Biochemist: A phenylalanine at the very end of the chain marks the binding site on this target, a Planctomycetia lipoprotein.

Target: MKVRRIVRSSWAVALVAAAWGAAGCGDAAPSPTDPAASRVHLAAALDAWKAGGAQADLSAKSPPVQVLDRDWQKGTKVTDYRIEGEGQPLGAGVQWPVELTLVNEKGKSAKKRVVYVVNDGDVVSIARQDVDF

Starting nanobody: QVQLVESGGGLVRTGGSLRLSCAASGSGSFFLGAKWYRQAPGLQREWIATIKFSGEIEYASSVEGRFTGSRENEETVYLYLNNLEPEDTAVYYCEVLILLGFRRYWGQGTQVTVSS

Predicted starting complex, target first:
Amino acid sequence: MKVRRIVRSSWAVALVAAAWGAAGCGDAAPSPTDPAASRVHLAAALDAWKAGGAQADLSAKSPPVQVLDRDWQKGTKVTDYRIEGEGQPLGAGVQWPVELTLVNEKGKSAKKRVVYVVNDGDVVSIARQDVDF
Amino acid sequence: QVQLVESGGGLVRTGGSLRLSCAASGSGSFFLGAKWYRQAPGLQREWIATIKFSGEIEYASSVEGRFTGSRENEETVYLYLNNLEPEDTAVYYCEVLILLGFRRYWGQGTQVTVSS
């Protein structure tokens, strides 16, 4: 008399199928931004801020650059920055941790760790993680 | 050319639950934030939740404790509707802010009908 354990072996495949993500996703993956190019764009924007430029001035570039950073928008000055790590691809963008050294309108200096996400398309889009909507 | 697809509405009894979804696809899709609204017949559109880029969520007092928002990934958000009442009957809409170009999109809405 022979007993087969067919039922037990089949749900090993189900564990792989239950894995979250790409196989079950109906969305077409967005075209990823190149991390190296995204770092160059982010550095150029932060350099412009450090040089005393206005956030709005970047829209005149070719390609145009758009930035959402509320500290910059409010006139807070950046005196130094450090872009950290290798850049984390995430959807259509690349995330970059950055340490900013900010000086507020009252002259107080503070370090602030933030995350930017960068998308490189017909417009370069740079947004800080804490953007309000 | 971002496509925004809302789904998950339907008919449910009082005390029931639904999960609404709001998903974008296409080149450059990445939600910087999403908002949920609803509109019952003859009433003004009501804001009900904001899902921030950070994943932090704010709720209108009318739904806090019963509704839960979540961000599935960069292109999809959910709204879980629990303990539904007939007064929750409405068309539910999402509005998203997309990273590329900082563009805003609205869904066409999904009907939620709660029977007594």
């Amino acid at each position: 008399m022979k007993v087969r354990r067919i039922v037990r072996s089949s749900w090993a495949v189900a564990l792989v199928a239950a894995a979250w993500g790409a196989a079950g996703c109906g969305d077409a993956a967005p075209s990823p931004t190149d991390p190296a190019a995204s770092r160059v764009h982010l550095a150029a924007a932060l350099d412009a801020w450090k040089a005393g430029g206005a956030q709005a001035d970047l829209s005149a570039k070719s390609p145009p650059v758009q930035v959402l950073d509320r500290d910059w928008q409010k006139g807070t000055k950046v005196t130094d920055y450090r872009i950290e790590g290798e850049g984390q691809p995430l959807g259509a963008g690349v995330q970059w941790p950055v340490e900013l050294t900010l000086v507020n309108e009252k002259g107080k200096s503070a370090k602030k760790r933030v995350v930017y996400v960068v998308n490189d398309g017909d417009v370069v889009s740079i947004a800080r993680q804490d953007v309000d909507f | 050319q971002v496509q925004l697809v809302e789904s998950g509405g339907g008919l449910v009894r009082t005390g029931g639950s639904l999960r609404l979804s709001c998903a974008a696809s296409g080149s450059g899709s990445f939600f910087l934030g999403a908002k949920w609204y609803r509109q019952a017949p003859g009433l003004q559109r009501e804001w009900i939740a904001t899902i921030k880029f950070s994943g932090e969520i704010e709720y209108a007092s009318s739904v806090e404790g019963r509704f839960t928002g979540s961000r599935e990934n960069e292109e999809t958000v959910y709204l879980y509707l629990n303990n539904l009442e007939p007064e929750d009957t409405a068309v539910y809409y999402c509005e998203v802010l997309i990273l590329l170009g900082f563009r805003r999109y609205w869904g066409q809405g999904t009907q939620v009908t709660v029977s007594s």

Structural biologist: All structures and outcomes here are computed from models of the interface, not measured. Mutations are in the binder, and numbering is sequential, following no antibody scheme. Each trial is compared with the parent sequence, the best design so far.

Biochemist: Leu99 in CDR3 lies against target Val117, Asn119 and Ser125, with a backbone hydrogen bond to that serine. Does L99Y leave binding unchanged?

Structural biologist: No, predicted binding drops sharply, with no reliable pose. Tyrosine is probably too bulky against these strands.

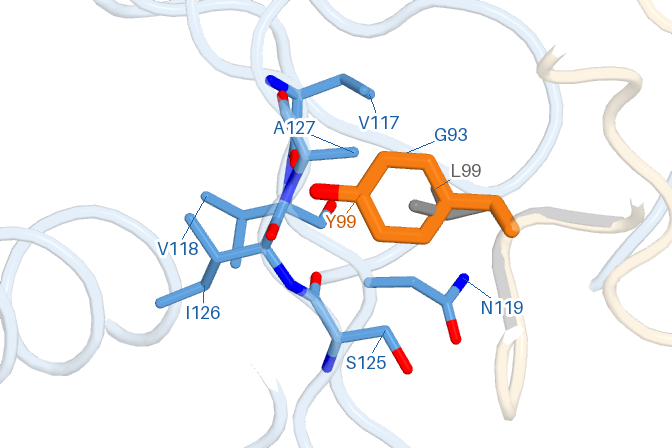
L99Y near target Val117, Asn119 and Ser125, with the old side chain gray, the new orange and target residues blue. These views use one predicted model apiece and draw its polar contacts as dashes; only those that persist from model to model count as bonds in the text.

Biochemist: Ser29 and Ser54 graze target Ala92 and Gln129 respectively, while Leu97 rests on target Phe133. Would S29N, S54P and L97R together be an upgrade?

Structural biologist: No, a predicted downgrade. The binder's placement becomes uncertain, and no single mutation can be blamed.

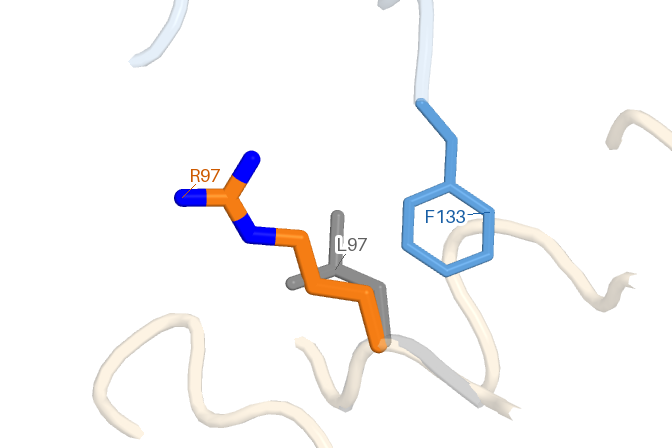
L97R overlaid on the parent pose beside target Phe133.

Biochemist: Lys52 brushes target Asp132, Leu100 skims target Asn119, Val123 and Ser125, and Gly101's backbone bonds to that serine. Any benefit from K52P, L100Y and G101A?

Structural biologist: None. They are a severe predicted liability, leaving no dependable pose. Adding proline or losing glycine might distort the loops.

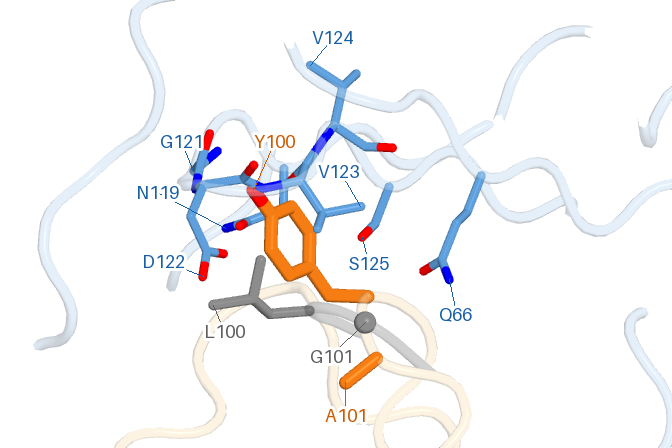
L100Y and G101A overlaid near target Asn119, Val123 and Ser125.

Biochemist: Phe30 in CDR1 covers target Leu90 and Val117. Does F30D leave binding unchanged?

Structural biologist: No, modelled binding goes down, without a clear pose. A carboxylate likely suits this hydrophobic patch poorly.

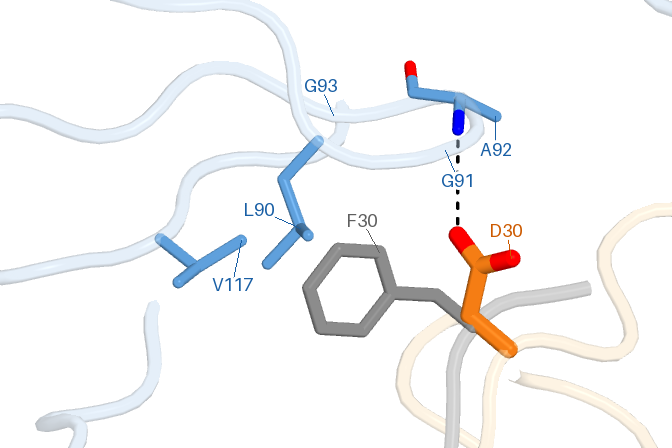
F30D beside target Leu90 and Val117.

Biochemist: Suppose someone swapped in L97Q, where leucine meets target Phe133. Would that be an upgrade?

Structural biologist: No, more of a wash in the prediction. The pose shifts, but glutamine still lies against the ring, suggesting that this contact tolerates a neutral polar side chain.

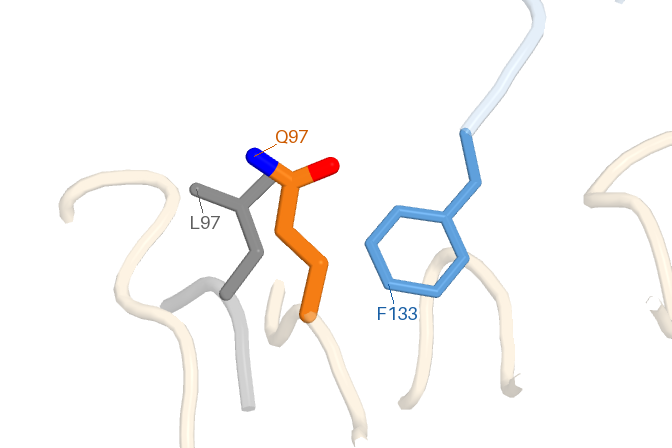
L97Q beside target Phe133.

Biochemist: Phe53 in CDR2 contacts target Val117, Arg128 and Gln129. Any binding benefit from F53Y?

Structural biologist: Yes, a predicted benefit, and this becomes the parent sequence. Tyrosine keeps those contacts and hydrogen-bonds to target Gln95, while binder Ser54 gains a backbone-to-backbone bond with target Gln129. The hydroxyl plausibly adds a polar anchor without sacrificing ring packing.

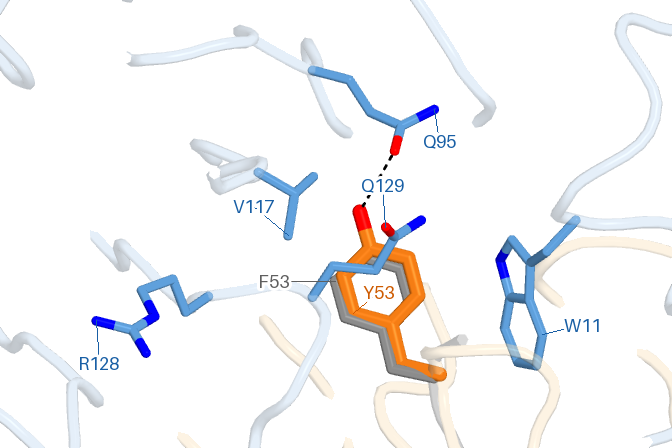
F53Y among target Gln95, Val117, Arg128 and Gln129.

Biochemist: Gly28 and Ile57 just reach target Ala92 and Arg4 respectively. Phe102 nestles against target Gln66, Val67, Leu68, Ser125 and Ile126. Do G28M, I57T and F102Y leave binding unchanged?

Structural biologist: No, predicted binding falls steeply, and no convincing pose emerges. Burying a hydroxyl at binder position 102 could be costly, though either other mutation could be responsible.

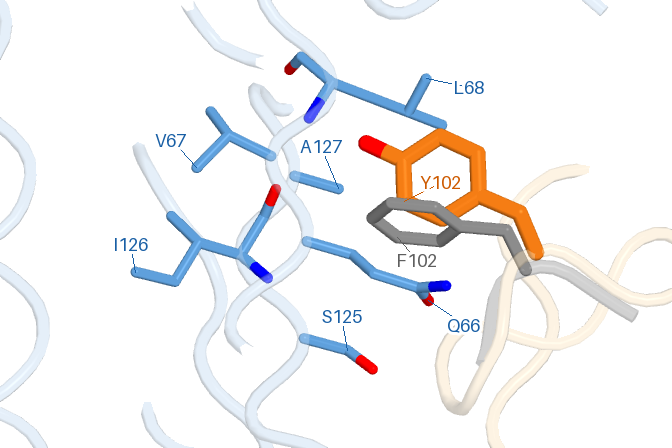
F102Y overlaid near target Gln66, Leu68 and Ile126.

Biochemist: Phe31 has no consistent target contact. Would F31L be an upgrade?

Structural biologist: No, the prediction is about even. The pose moves, but leucine also finds no steady partner, so this side chain probably contributes little directly.

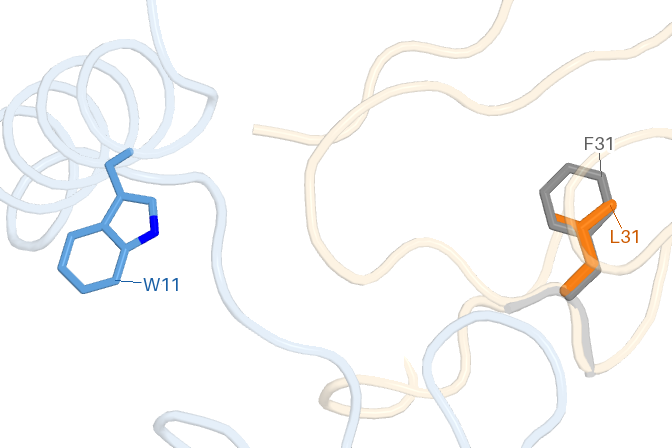
F31L with target Trp11.

Biochemist: Ala34 grazes target Phe133, Ser54 has its backbone bond with target Gln129, and Leu100 now leans on target Asn119. Any benefit from A34V, S54G and L100A?

Structural biologist: Yes, a computed benefit, and all three enter the parent sequence. Each new residue touches the target only lightly, and position 54 loses its bond. In the shifted pose, binder Tyr53 gains a backbone-to-backbone bond with target Asp130 but leaves target Arg128, and binder Glu95 leaves target Phe133. The loops may settle better, though the credit can't be divided.

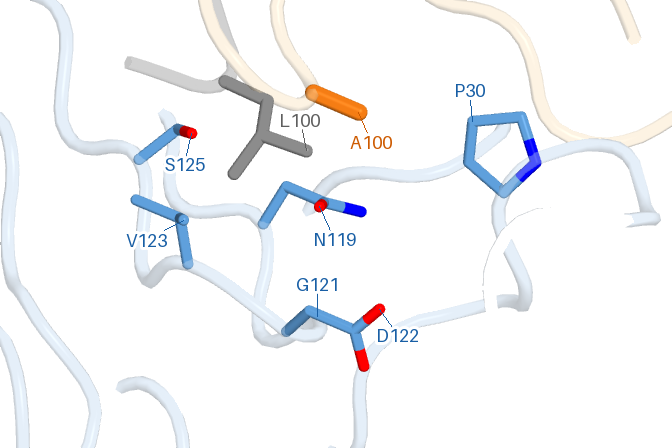
L100A near target Asn119 and Ser125.

Biochemist: Leu32 sits on target Ala127, Gly33 brushes target Phe133, and Gly101 bonds to target Ser125. Do L32F, G33R and G101R leave binding unchanged?

Structural biologist: No, predicted binding is far poorer. Phe32 spreads over target Val117, Ala127, Gln129 and Val131, Arg33 bonds to the backbone of target Phe133, and Arg101 forms a salt bridge with target Asp27. But the binder shifts: Phe30 loses target Val117, and Lys35 leaves target Phe133, replacing binder Lys52 in a salt bridge with target Asp132. The new contacts apparently don't repay those lost.

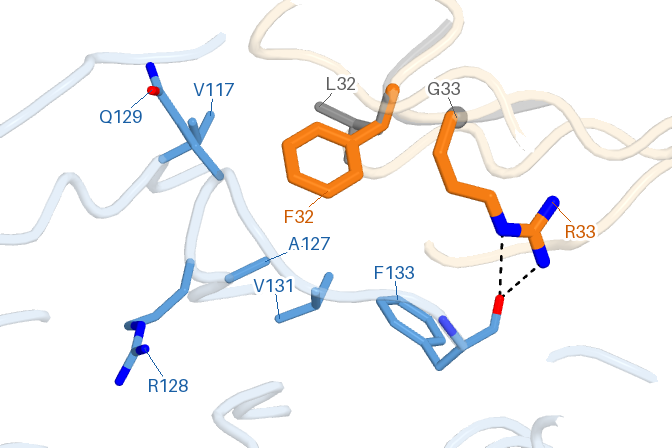
L32F and G33R near target Ala127, Val131 and Phe133.

Biochemist: Glu56 in CDR2 has no steady target partner. Suppose someone swapped in E56K. An upgrade?

Structural biologist: Yes, a predicted upgrade, carried into the parent sequence. Lys56 has no steady partner either, although binder Lys52 gains contact with target Val131. Direct contacts at position 56 don't explain it, but the charge reversal may suit target Asp130 and Asp132.

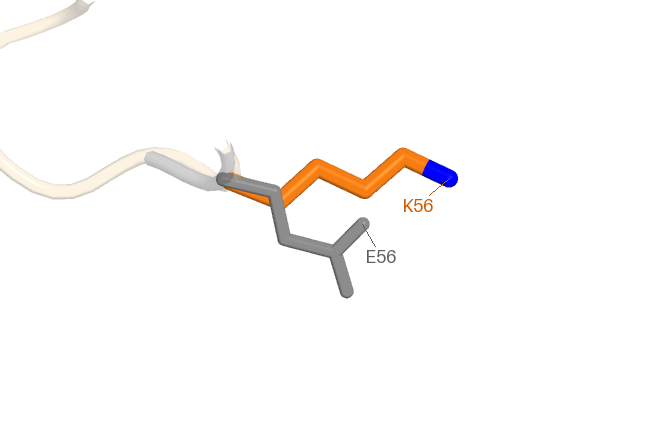
E56K, with no target residue close enough to draw.

Biochemist: Leu99 still meets target Val117, Asn119 and Ser125. Any benefit from L99F?

Structural biologist: None. It's a major predicted liability, with no trustworthy pose. Since tyrosine fares similarly, the ring's bulk or shape looks like the problem.

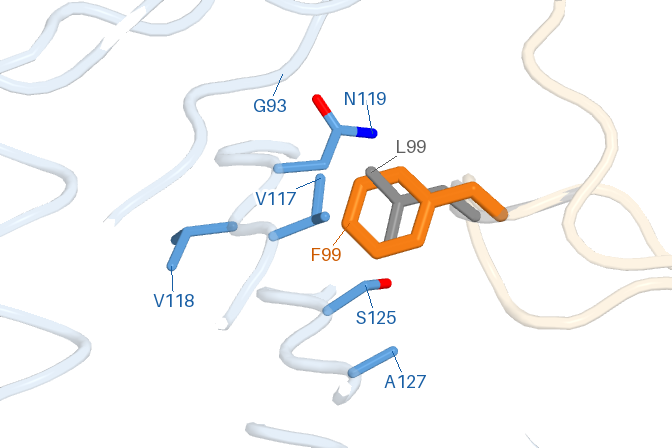
L99F beside target Val117, Asn119 and Ser125.

Biochemist: Gly55 skims target Asp130, while Leu99 and Gly101 both bond through their backbones to target Ser125. Do G55L, L99F and G101P leave binding unchanged?

Structural biologist: No, modelled binding falls a long way. Leu55 contacts target Gln129 and Asp130, and Phe99 additionally reaches target Val118 and Ala127, but both bonds to the serine disappear. Binder Phe30 and Leu32 also lose target Val117 and Ala127 respectively. Proline has no backbone NH to donate, and it or the ring may unseat CDR3.

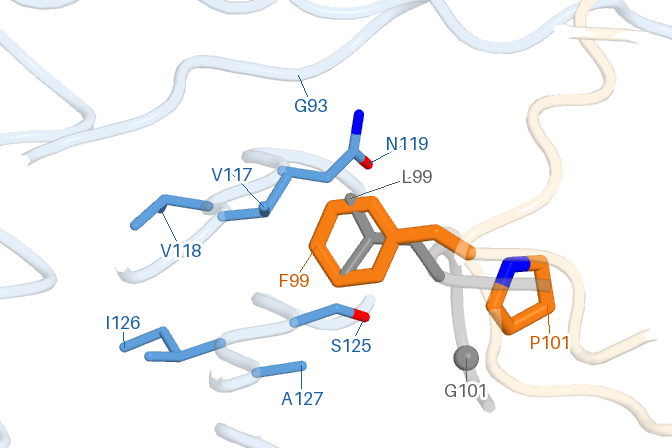
L99F and G101P near target Val117, Ser125 and Ala127.

Biochemist: Given Gly101's bond to target Ser125, would G101R alone be an upgrade?

Structural biologist: No, a predicted wash, so glycine stays. Arginine keeps the backbone bond, contacts target Val123 and forms a salt bridge with target Asp122. The cost of desolvating and ordering it may cancel the gain.

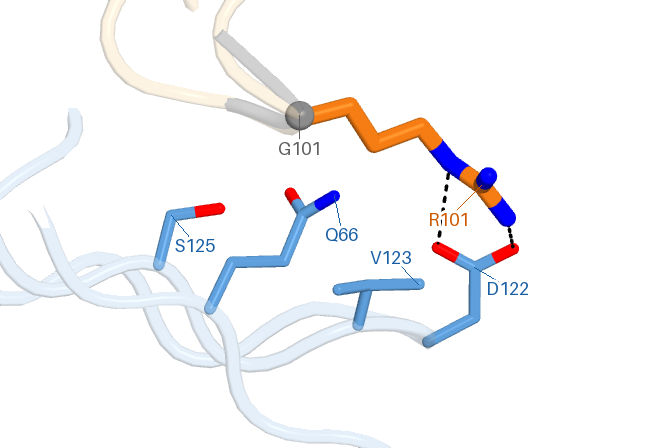
G101R beside target Asp122, Val123 and Ser125.

Biochemist: Tyr53 bonds to target Gln95 and Asp130 and rests on target Val117 and Gln129. Gly54 grazes target Gln129 and Asp130, and Gly101 holds target Ser125. Any benefit from Y53F, G54T and G101R?

Structural biologist: None. They are a large predicted liability, without a credible pose. G101R alone is tolerated, so suspicion falls on the lost hydroxyl, the branched threonine or the combination.

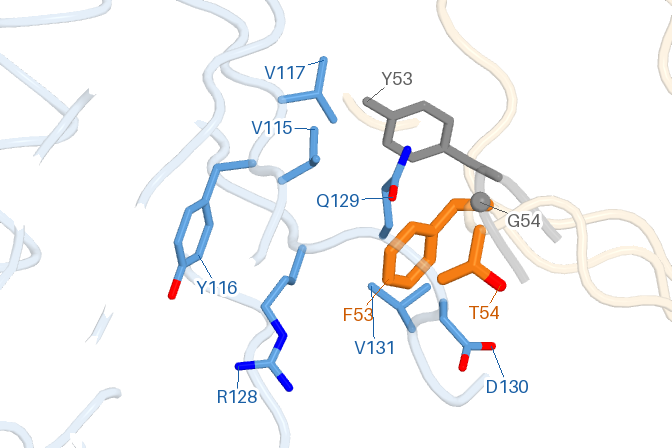
Y53F and G54T overlaid near target Val117, Gln129 and Asp130.

Biochemist: Which design comes out best?

Structural biologist: The one carrying A34V, F53Y, S54G, E56K and L100A. It is predicted to be far better than the start, with a confidently modelled interface.

Final sequence: QVQLVESGGGLVRTGGSLRLSCAASGSGSFFLGVKWYRQAPGLQREWIATIKYGGKIEYASSVEGRFTGSRENEETVYLYLNNLEPEDTAVYYCEVLILAGFRRYWGQGTQVTVSS

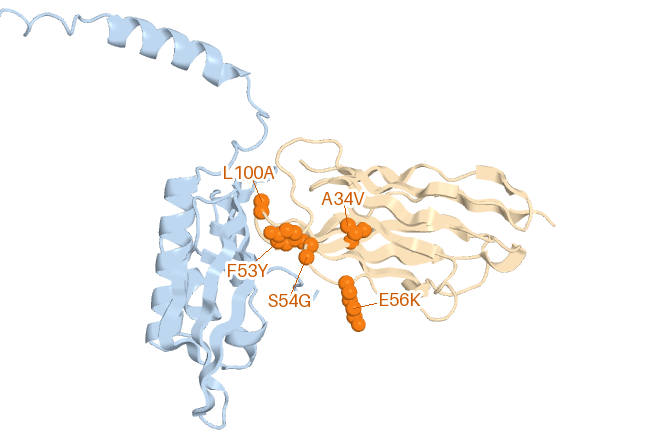
The final complex, with the target pale blue, the binder pale orange and side chains that differ from the start as orange spheres.

Biochemist: So what does this target want from a binder?

Structural biologist: Along the target's strands, the predictions favor hydrophobic binder residues: Phe30 on target Leu90 and Val117, Leu32 on target Ala127, Leu99 on target Val117, and Phe102 by target Leu68 and Ile126. Binder positions 99 and 101 supply backbone bonds to target Ser125, and Tyr53 combines ring packing with bonds to target Gln95 and Asp130.

For the target's acidic tail, they favor a more positive CDR2, with Lys56 present and Lys52 pairing with target Asp130 and Asp132. Binder Lys35, Thr50, Leu97 and Arg104 surround target Phe133, with glutamine tolerated at 97. Small residues at binder positions 54 and 100 are favored as a set with Val34. The predictions argue against aromatic rings at 99, aspartate at 30, and extra contacts gained at the expense of these anchors.